The starting design was a 76-residue minibinder that sat against the probable endopeptidase NlpC, using two strands, two helices and a loop.

Target sequence: MRFCLILITALLLAGCSHHKAPPPNARLSDSITVIAGLNDQLQSWHGTPYRYGGMTRRGVDCSGFVVVTMRDRFDLQLPRETKQQASIGTQIDKDELLPGDLVFFKTGSGQNGLHVGIYDTNNQFIHASTSKGVMRSSLDNVYWQKNFWQARRI

Starting binder sequence: QRSDKYKYFRVTFTYKEDGKEKTAYIPLKAPKDRPFSYILQFLGSNKPAKTVEEAIEELKKLFAERGMEFVEIKEI

Binder residues Leu43, Phe63, Arg66 and Met68 gathered around Ile32 on a target helix, with Arg66 also forming a salt bridge to target Asp30. Farther along that helix, binder Phe13 lay against target Ile35 and Ala36, while binder Tyr15, Glu17 and Lys22 met the target's polar patch of Asn39, Asp40 and Gln43. Binder Ile26, Pro27 and Phe42 covered a neighbouring target surface that included Leu98, Pro99, Thr121 and Asn122.

All structures and binding effects here were computed rather than measured, each outcome reflecting a prediction of how good the interface was. Every step made swaps in the binder's parent sequence, meaning the best design up to that point.

## Step 1: Phe42 and Met68

Swapping phenylalanine 42 to valine and methionine 68 to asparagine was predicted to weaken binding greatly. Phe42 had rested on target Leu98, Pro99 and Thr121, and Met68 on target Ile32. The variant could not be placed reliably, so its contacts were unknown. Losing hydrophobic surface at two sites was a plausible cause, though the swaps could not be judged separately.

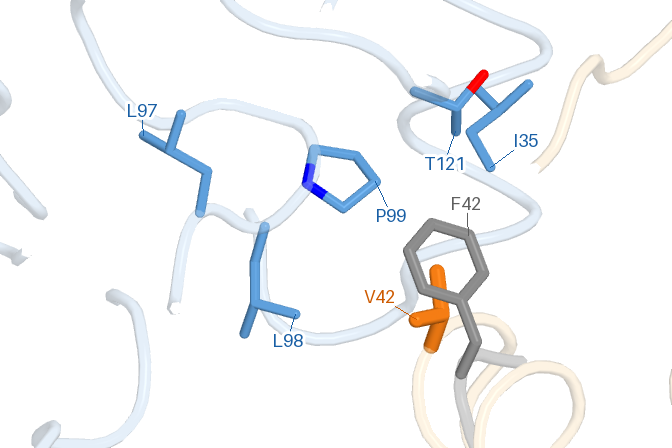
Phenylalanine 42 to valine near target Leu98, Pro99 and Thr121, with the old side chain in gray, the new one in orange and target residues in blue. Dashes in these pictures mark polar contacts in a single prediction; the description keeps to bonds found in a majority of the models.

## Step 2: Met68

With methionine 68 changed to phenylalanine, the modelled interaction got weaker. The ring at this loop position kept the contact with target Ile32 and also reached target Ala36. Touching more of the target did not help, perhaps because a rigid ring fitted less comfortably than flexible methionine.

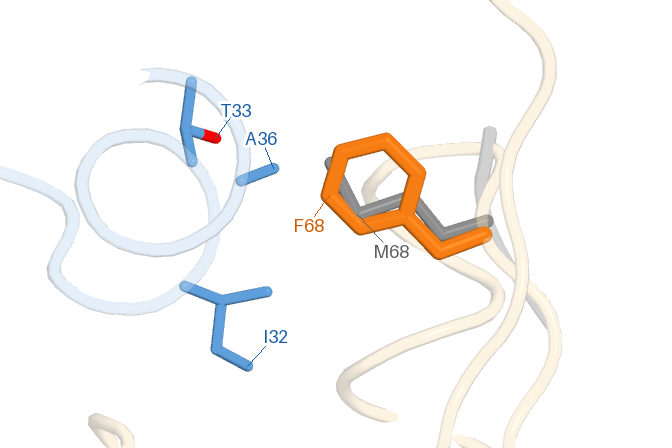
Methionine 68 to phenylalanine beside target Ile32, Thr33 and Ala36.

## Step 3: Ile26 and Phe63

Changing isoleucine 26 to tyrosine and phenylalanine 63 to valine gave what was expected to be a much weaker binder. Ile26, on the second strand, had lain against target Ile35 and Thr121, and Phe63, on the second helix, against target Ile32. No dependable arrangement of the complex emerged. Tyrosine may have crowded one site, or valine left a gap at the other.

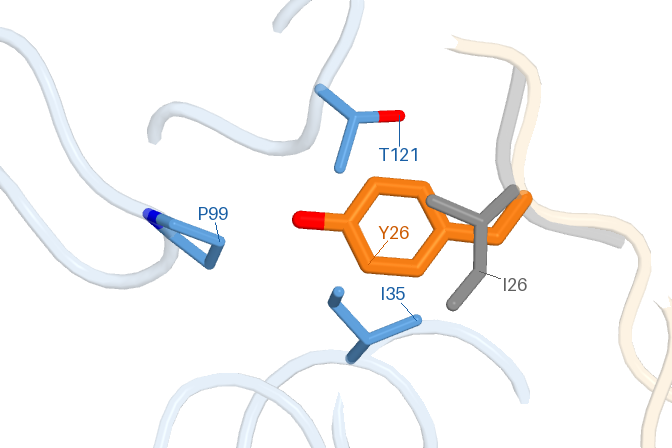
Isoleucine 26 to tyrosine, overlaid on the earlier design's pose, near target Ile35, Pro99 and Thr121.

## Step 4: Leu28 and Phe42

A variant taking leucine 28 to histidine and phenylalanine 42 to tyrosine was predicted to bind more weakly. Position 28 only grazed target Asn122 with either side chain. Tyr42, on the first helix, kept target Pro99 and Thr121, lost Leu98 and hydrogen-bonded to the backbone of target Asp120. These contacts did not reveal which swap was responsible.

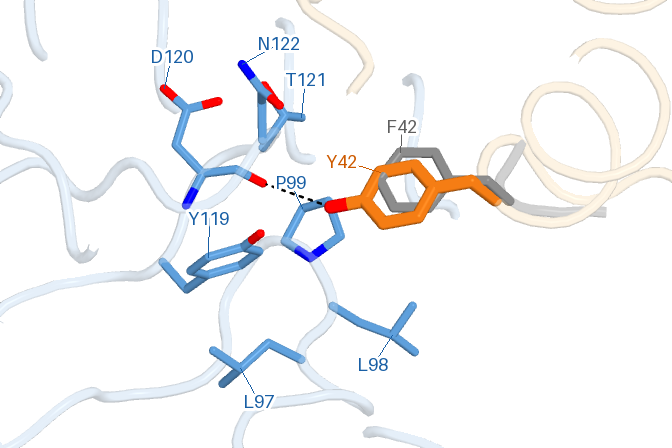
Phenylalanine 42 to tyrosine among target Leu98, Pro99, Asp120 and Thr121.

## Step 5: Ala24

The swap of alanine 24 to threonine was predicted to destabilize the complex severely. Ala24, on the second strand, had only brushed target Asn39, whereas threonine hydrogen-bonded to it. Meanwhile binder Tyr15 lost its hydrogen bonds to target Asn39 and the Ala36 backbone, and binder Phe13 came away from target Ile35. The new hydroxyl may have competed with Tyr15, disturbing a better arrangement.

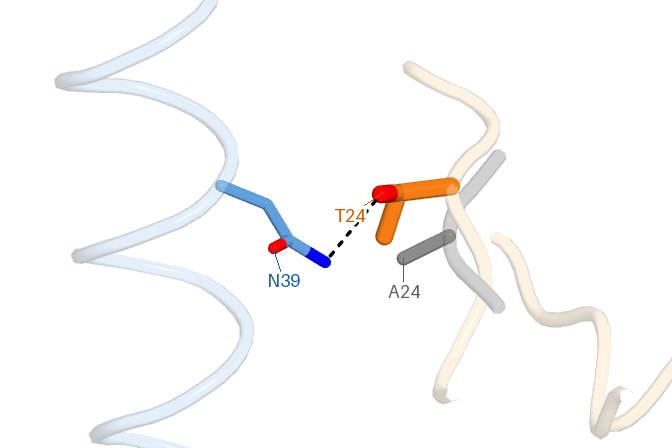
Alanine 24 to threonine next to target Asn39.

## Step 6: Met68

Taking methionine 68 to serine made the modelled interaction much weaker. The variant had no trustworthy placement on the target. Serine is short and polar, so it probably could not replace methionine's nonpolar cover over target Ile32.

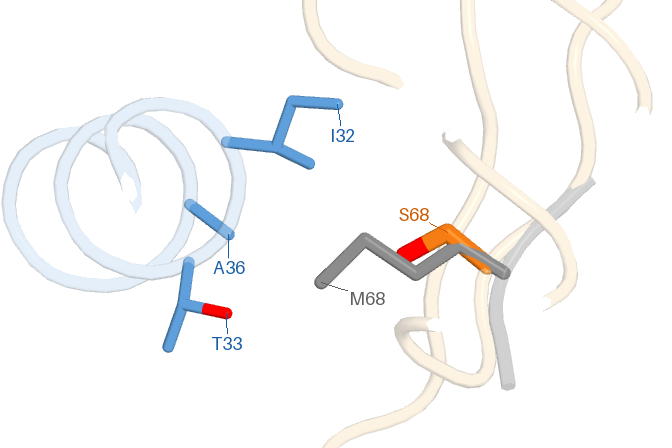
Methionine 68 to serine, overlaid on the earlier design's pose, near target Ile32, Thr33 and Ala36.

## Step 7: Lys22

Changing lysine 22 to glycine was predicted to weaken binding sharply. The second strand lost a salt bridge to target Asp40 and a hydrogen bond to target Gln43. The backbone of binder Thr23 gained a hydrogen bond to target Asn39, but binder Tyr15 lost its bond to the target's Ala36 backbone. Glycine offered no side chain in exchange and may also have loosened the strand.

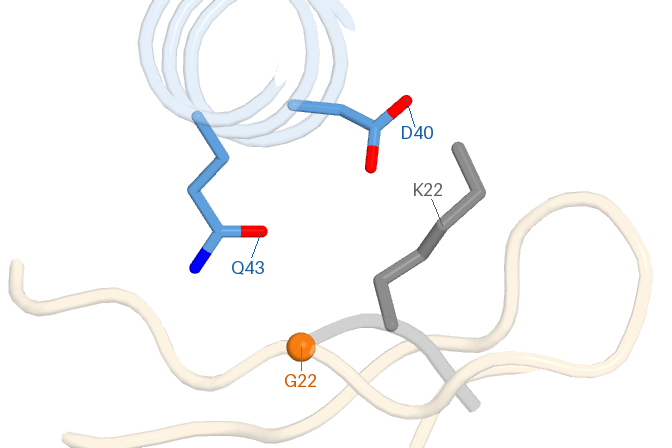
Lysine 22 to glycine opposite target Asp40 and Gln43.

## Step 8: Glu17 and Ile56

After swaps of glutamate 17 to serine and isoleucine 56 to valine, the design was predicted to bind more tightly, and both entered the parent sequence. Glu17, on the first strand, had formed a salt bridge with target Arg73 but held its negative charge close to target Asp40. Serine gave up the bridge and hydrogen-bonded to Asp40. Position 56 made no lasting target contact either way, so relief of charge repulsion was the likelier explanation, although neither swap was tried alone.

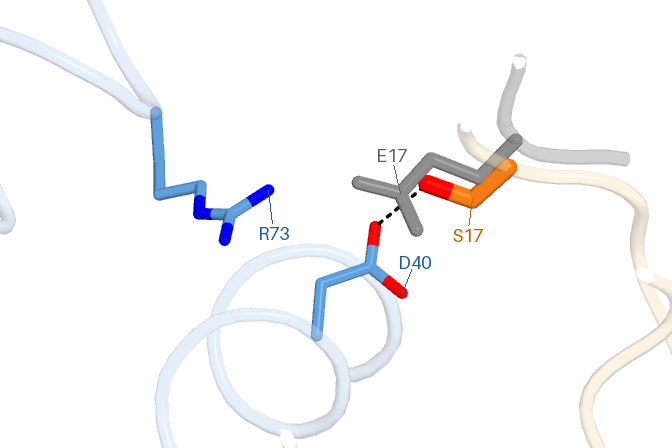
Glutamate 17 to serine with target Asp40 and Arg73.

## Step 9: Ser17 and Leu43

Swapping serine 17 to asparagine and leucine 43 to isoleucine was expected to make a weaker binder. Asn17 touched target Asp40 without serine's hydrogen bond. Ile43 still met target Ile32, which binder Phe13 now reached too. The missing bond could have mattered, as could a beta-branched side chain in the first helix.

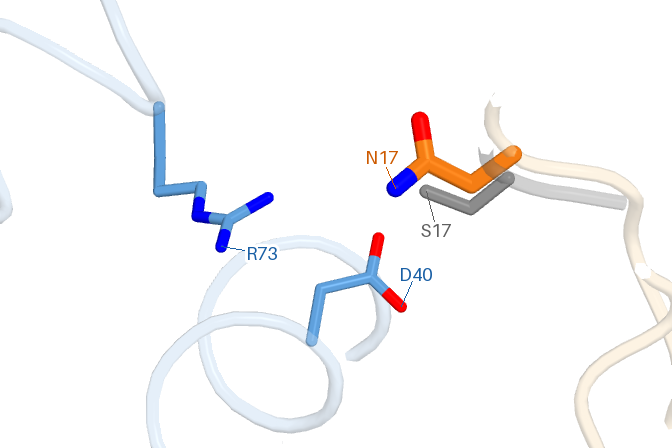
Serine 17 to asparagine with target Asp40 and Arg73.

## Step 10: Ala24 and Glu53

Together, alanine 24 to serine and glutamate 53 to proline were predicted to destabilize the complex. Serine lay against target Asn39, as alanine did in this parent sequence, but binder Phe13 lost target Ile35. Position 53 had no steady partner on the target before or after. A hydroxyl at 24 may again have been unwelcome, or proline may have strained the second helix.

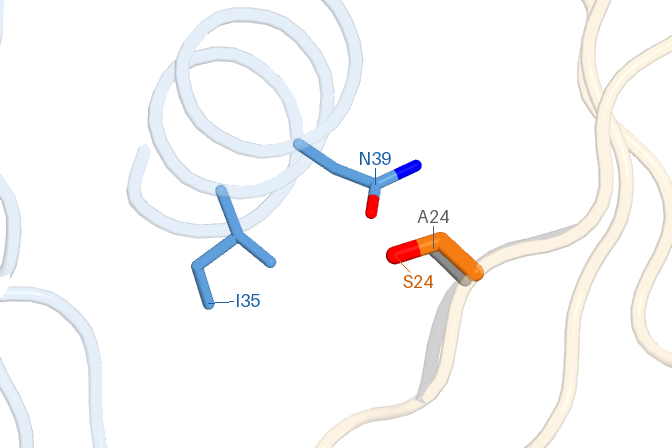
Alanine 24 to serine near target Ile35 and Asn39.

## Step 11: Glu57

Changing glutamate 57 to alanine left predicted binding about the same, and the swap was not kept. Neither side chain at this second-helix position engaged the target consistently, which probably explained the indifference.

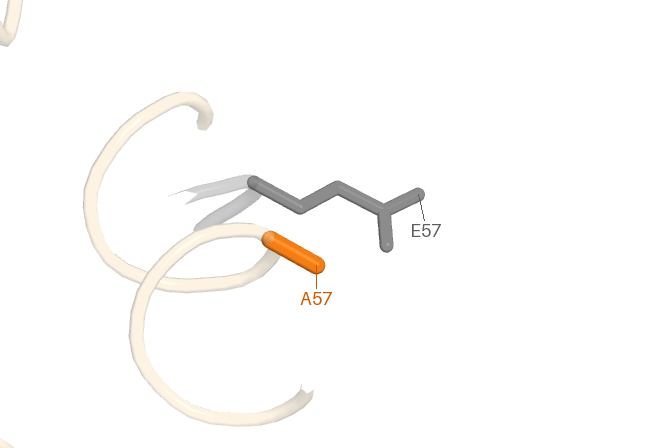
Glutamate 57 to alanine, with no target residue near enough to be drawn.

## Step 12: Arg66

With arginine 66 swapped to isoleucine, the design was predicted to bind far more weakly. Isoleucine still touched target Asp30 and Ile32 from the second helix but could not form the salt bridge to Asp30. Target Ile32 also lost binder Met68 while gaining binder Phe13. Arginine seemed to suit this spot by offering both a nonpolar stem and a charged tip.

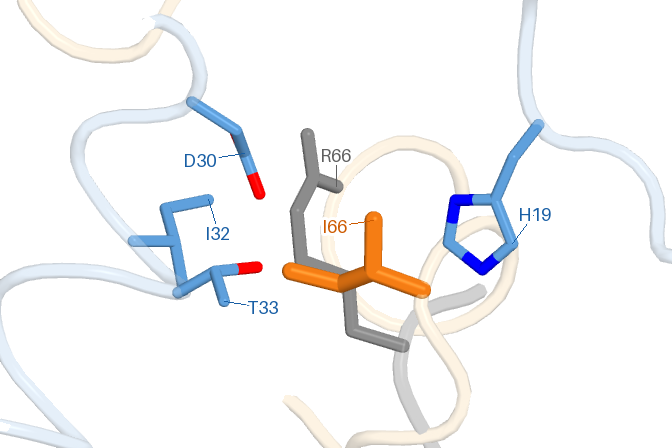
Arginine 66 to isoleucine beside target Asp30, Ile32 and Thr33.

## Step 13: Phe42

On its own, phenylalanine 42 to tyrosine left the modelled interaction essentially unchanged, and the parent sequence retained phenylalanine. The ring stayed on target Pro99 and lost target Thr121. This tolerance suggested that histidine 28 had been the liability in step 4, although the parent sequence had changed since then.

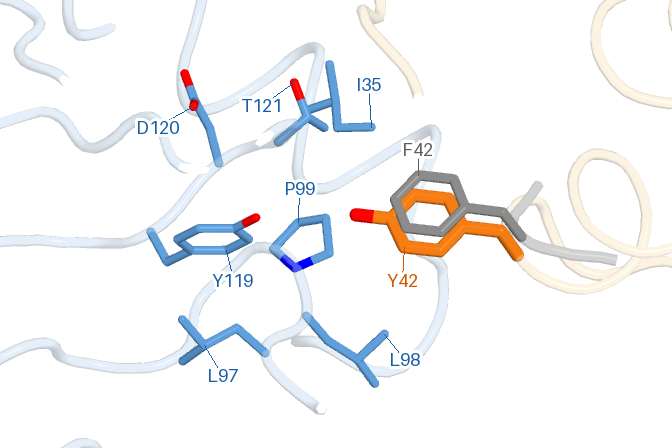
Phenylalanine 42 to tyrosine near target Leu98, Pro99 and Thr121.

## Step 14: Lys22 and Phe63

Swaps of lysine 22 to tyrosine and phenylalanine 63 to tyrosine were expected to yield a far weaker binder. Tyr22 leaned on target Gln43 with no salt bridge to target Asp40, Tyr63 remained on target Ile32, and the binder shifted position. Either the lost charge pair or a hydroxyl in a hydrophobic cluster could have contributed.

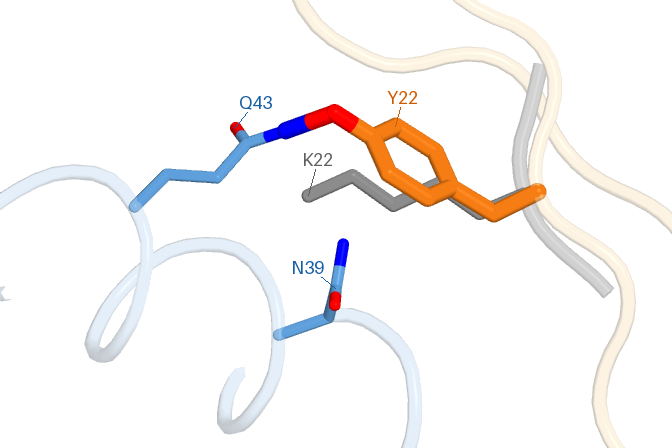
Lysine 22 to tyrosine near target Asn39 and Gln43, with the old binder overlaid on the new pose.

## Step 15: Lys22 and Met68

When lysine 22 went to glutamate and methionine 68 to serine, the modelled interaction became much weaker. Glu22 scarcely reached target Asp40 and Gln43, and Ser68 had no hold on target Ile32. An acid facing Asp40 was probably unfavorable, but serine 68 had been very costly alone, so the share due to charge reversal was unclear.

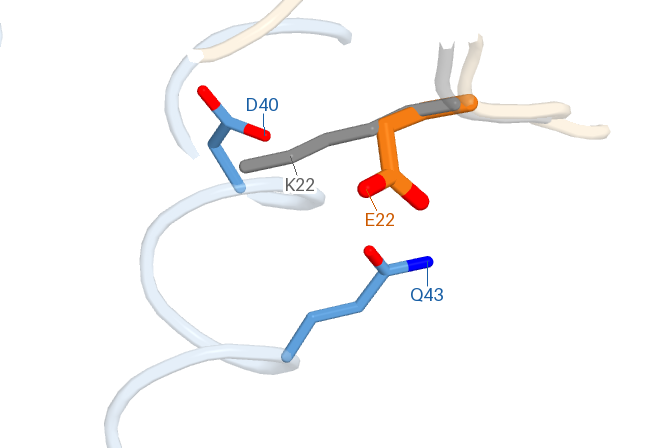
Lysine 22 to glutamate opposite target Asp40 and Gln43.

## Step 16: Leu28 and Leu43

Changing leucine 28 to glutamate and leucine 43 to phenylalanine was predicted to destabilize the complex greatly. Position 28 lost its faint contact with target Asn122, while Phe43 stayed on target Ile32. Binder Phe42 gained target Ile35, but binder Phe13 and Ala24 parted from target Ala36 and Asn39, respectively. The larger ring may have disturbed the packing, or the new charge may have unsettled the second strand.

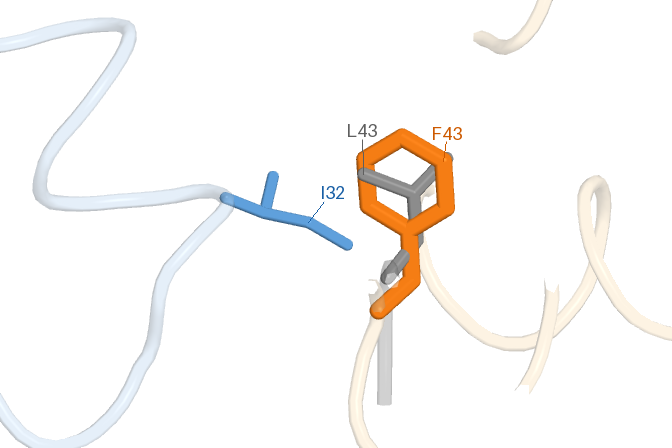
Leucine 43 to phenylalanine beside target Ile32.

## Step 17: Tyr15 and Lys22

Swapping tyrosine 15 to tryptophan and lysine 22 to methionine made no appreciable difference to predicted binding, and neither was carried forward. Trp15 lay against target Ala36 and Asn39, keeping only the hydrogen bond to target Asp40. Met22 traded the salt bridge for contact with target Asn39 and Gln43. Binder Phe13, Ala24 and Phe42 lost target Ala36, Asn39 and Pro99, respectively. The new packing apparently offset these losses, suggesting that lysine's charge was replaceable in this setting.

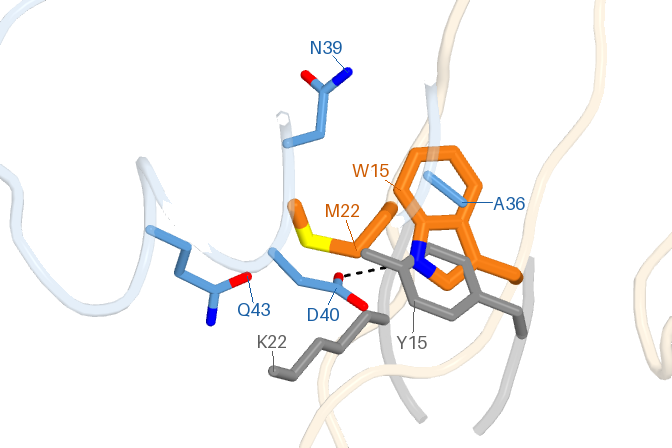
Tyrosine 15 to tryptophan and lysine 22 to methionine along target Ala36, Asn39, Asp40 and Gln43.

## Step 18: Ala24

The swap of alanine 24 to valine was predicted to strengthen binding and joined the parent sequence. Valine rested on target Asn39 as alanine had, and binder Phe13 lost target Ala36, so the contacts alone did not explain the gain. Valine resembles threonine in shape but has a methyl in place of the hydroxyl, so it may have filled the space without competing for hydrogen bonds.

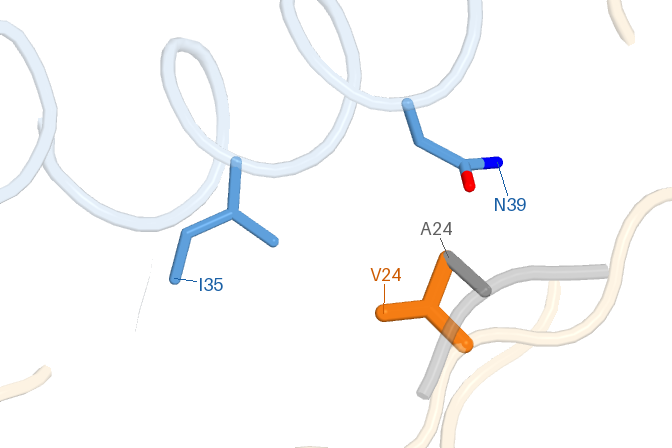
Alanine 24 to valine near target Ile35 and Asn39.

## The resulting design

The best design came from step 18 and carried glutamate 17 to serine, alanine 24 to valine and isoleucine 56 to valine. It was predicted to bind much more tightly than the starting design, with a confidently modelled interface.

Final binder sequence: QRSDKYKYFRVTFTYKSDGKEKTVYIPLKAPKDRPFSYILQFLGSNKPAKTVEEAVEELKKLFAERGMEFVEIKEI

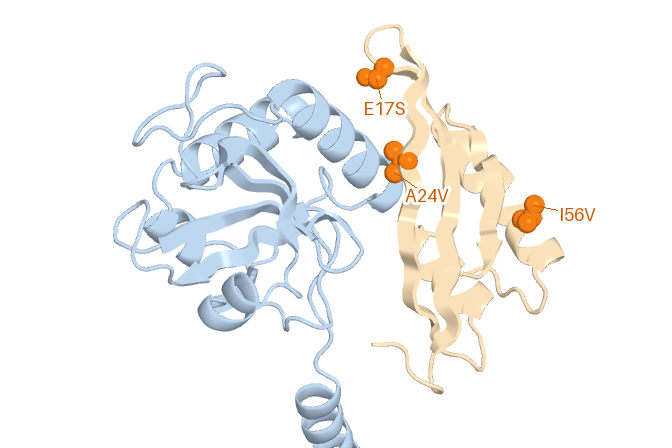
The whole final complex, with the target in pale blue, the binder in pale orange and side chains that differ from the start as orange spheres.

## What the predictions favored

Around target Ile32, the predictions favored a hydrophobic cluster of binder Leu43, Phe63 and Met68, edged by Arg66 pairing with target Asp30. Methionine at 68 fared better than phenylalanine and far better than serine. Binder Phe13 and Ile26 covered target Ile35, Pro27 met target Asn122, and either phenylalanine or tyrosine at 42 served against target Pro99.

At the target's Asn39, Asp40 and Gln43, the favored binder residues were a hydrogen-bonding aromatic at 15, a small neutral serine at 17, lysine at 22 and nonpolar valine at 24. Tryptophan 15 with methionine 22 was a comparable alternative. The predictions argued against a hydroxyl at 24, glycine at 22 and losing the salt bridge at 66. Less directly, since the evidence came from paired swaps, they also discouraged acidic side chains facing target Asp40 and polar replacements for binder Leu28.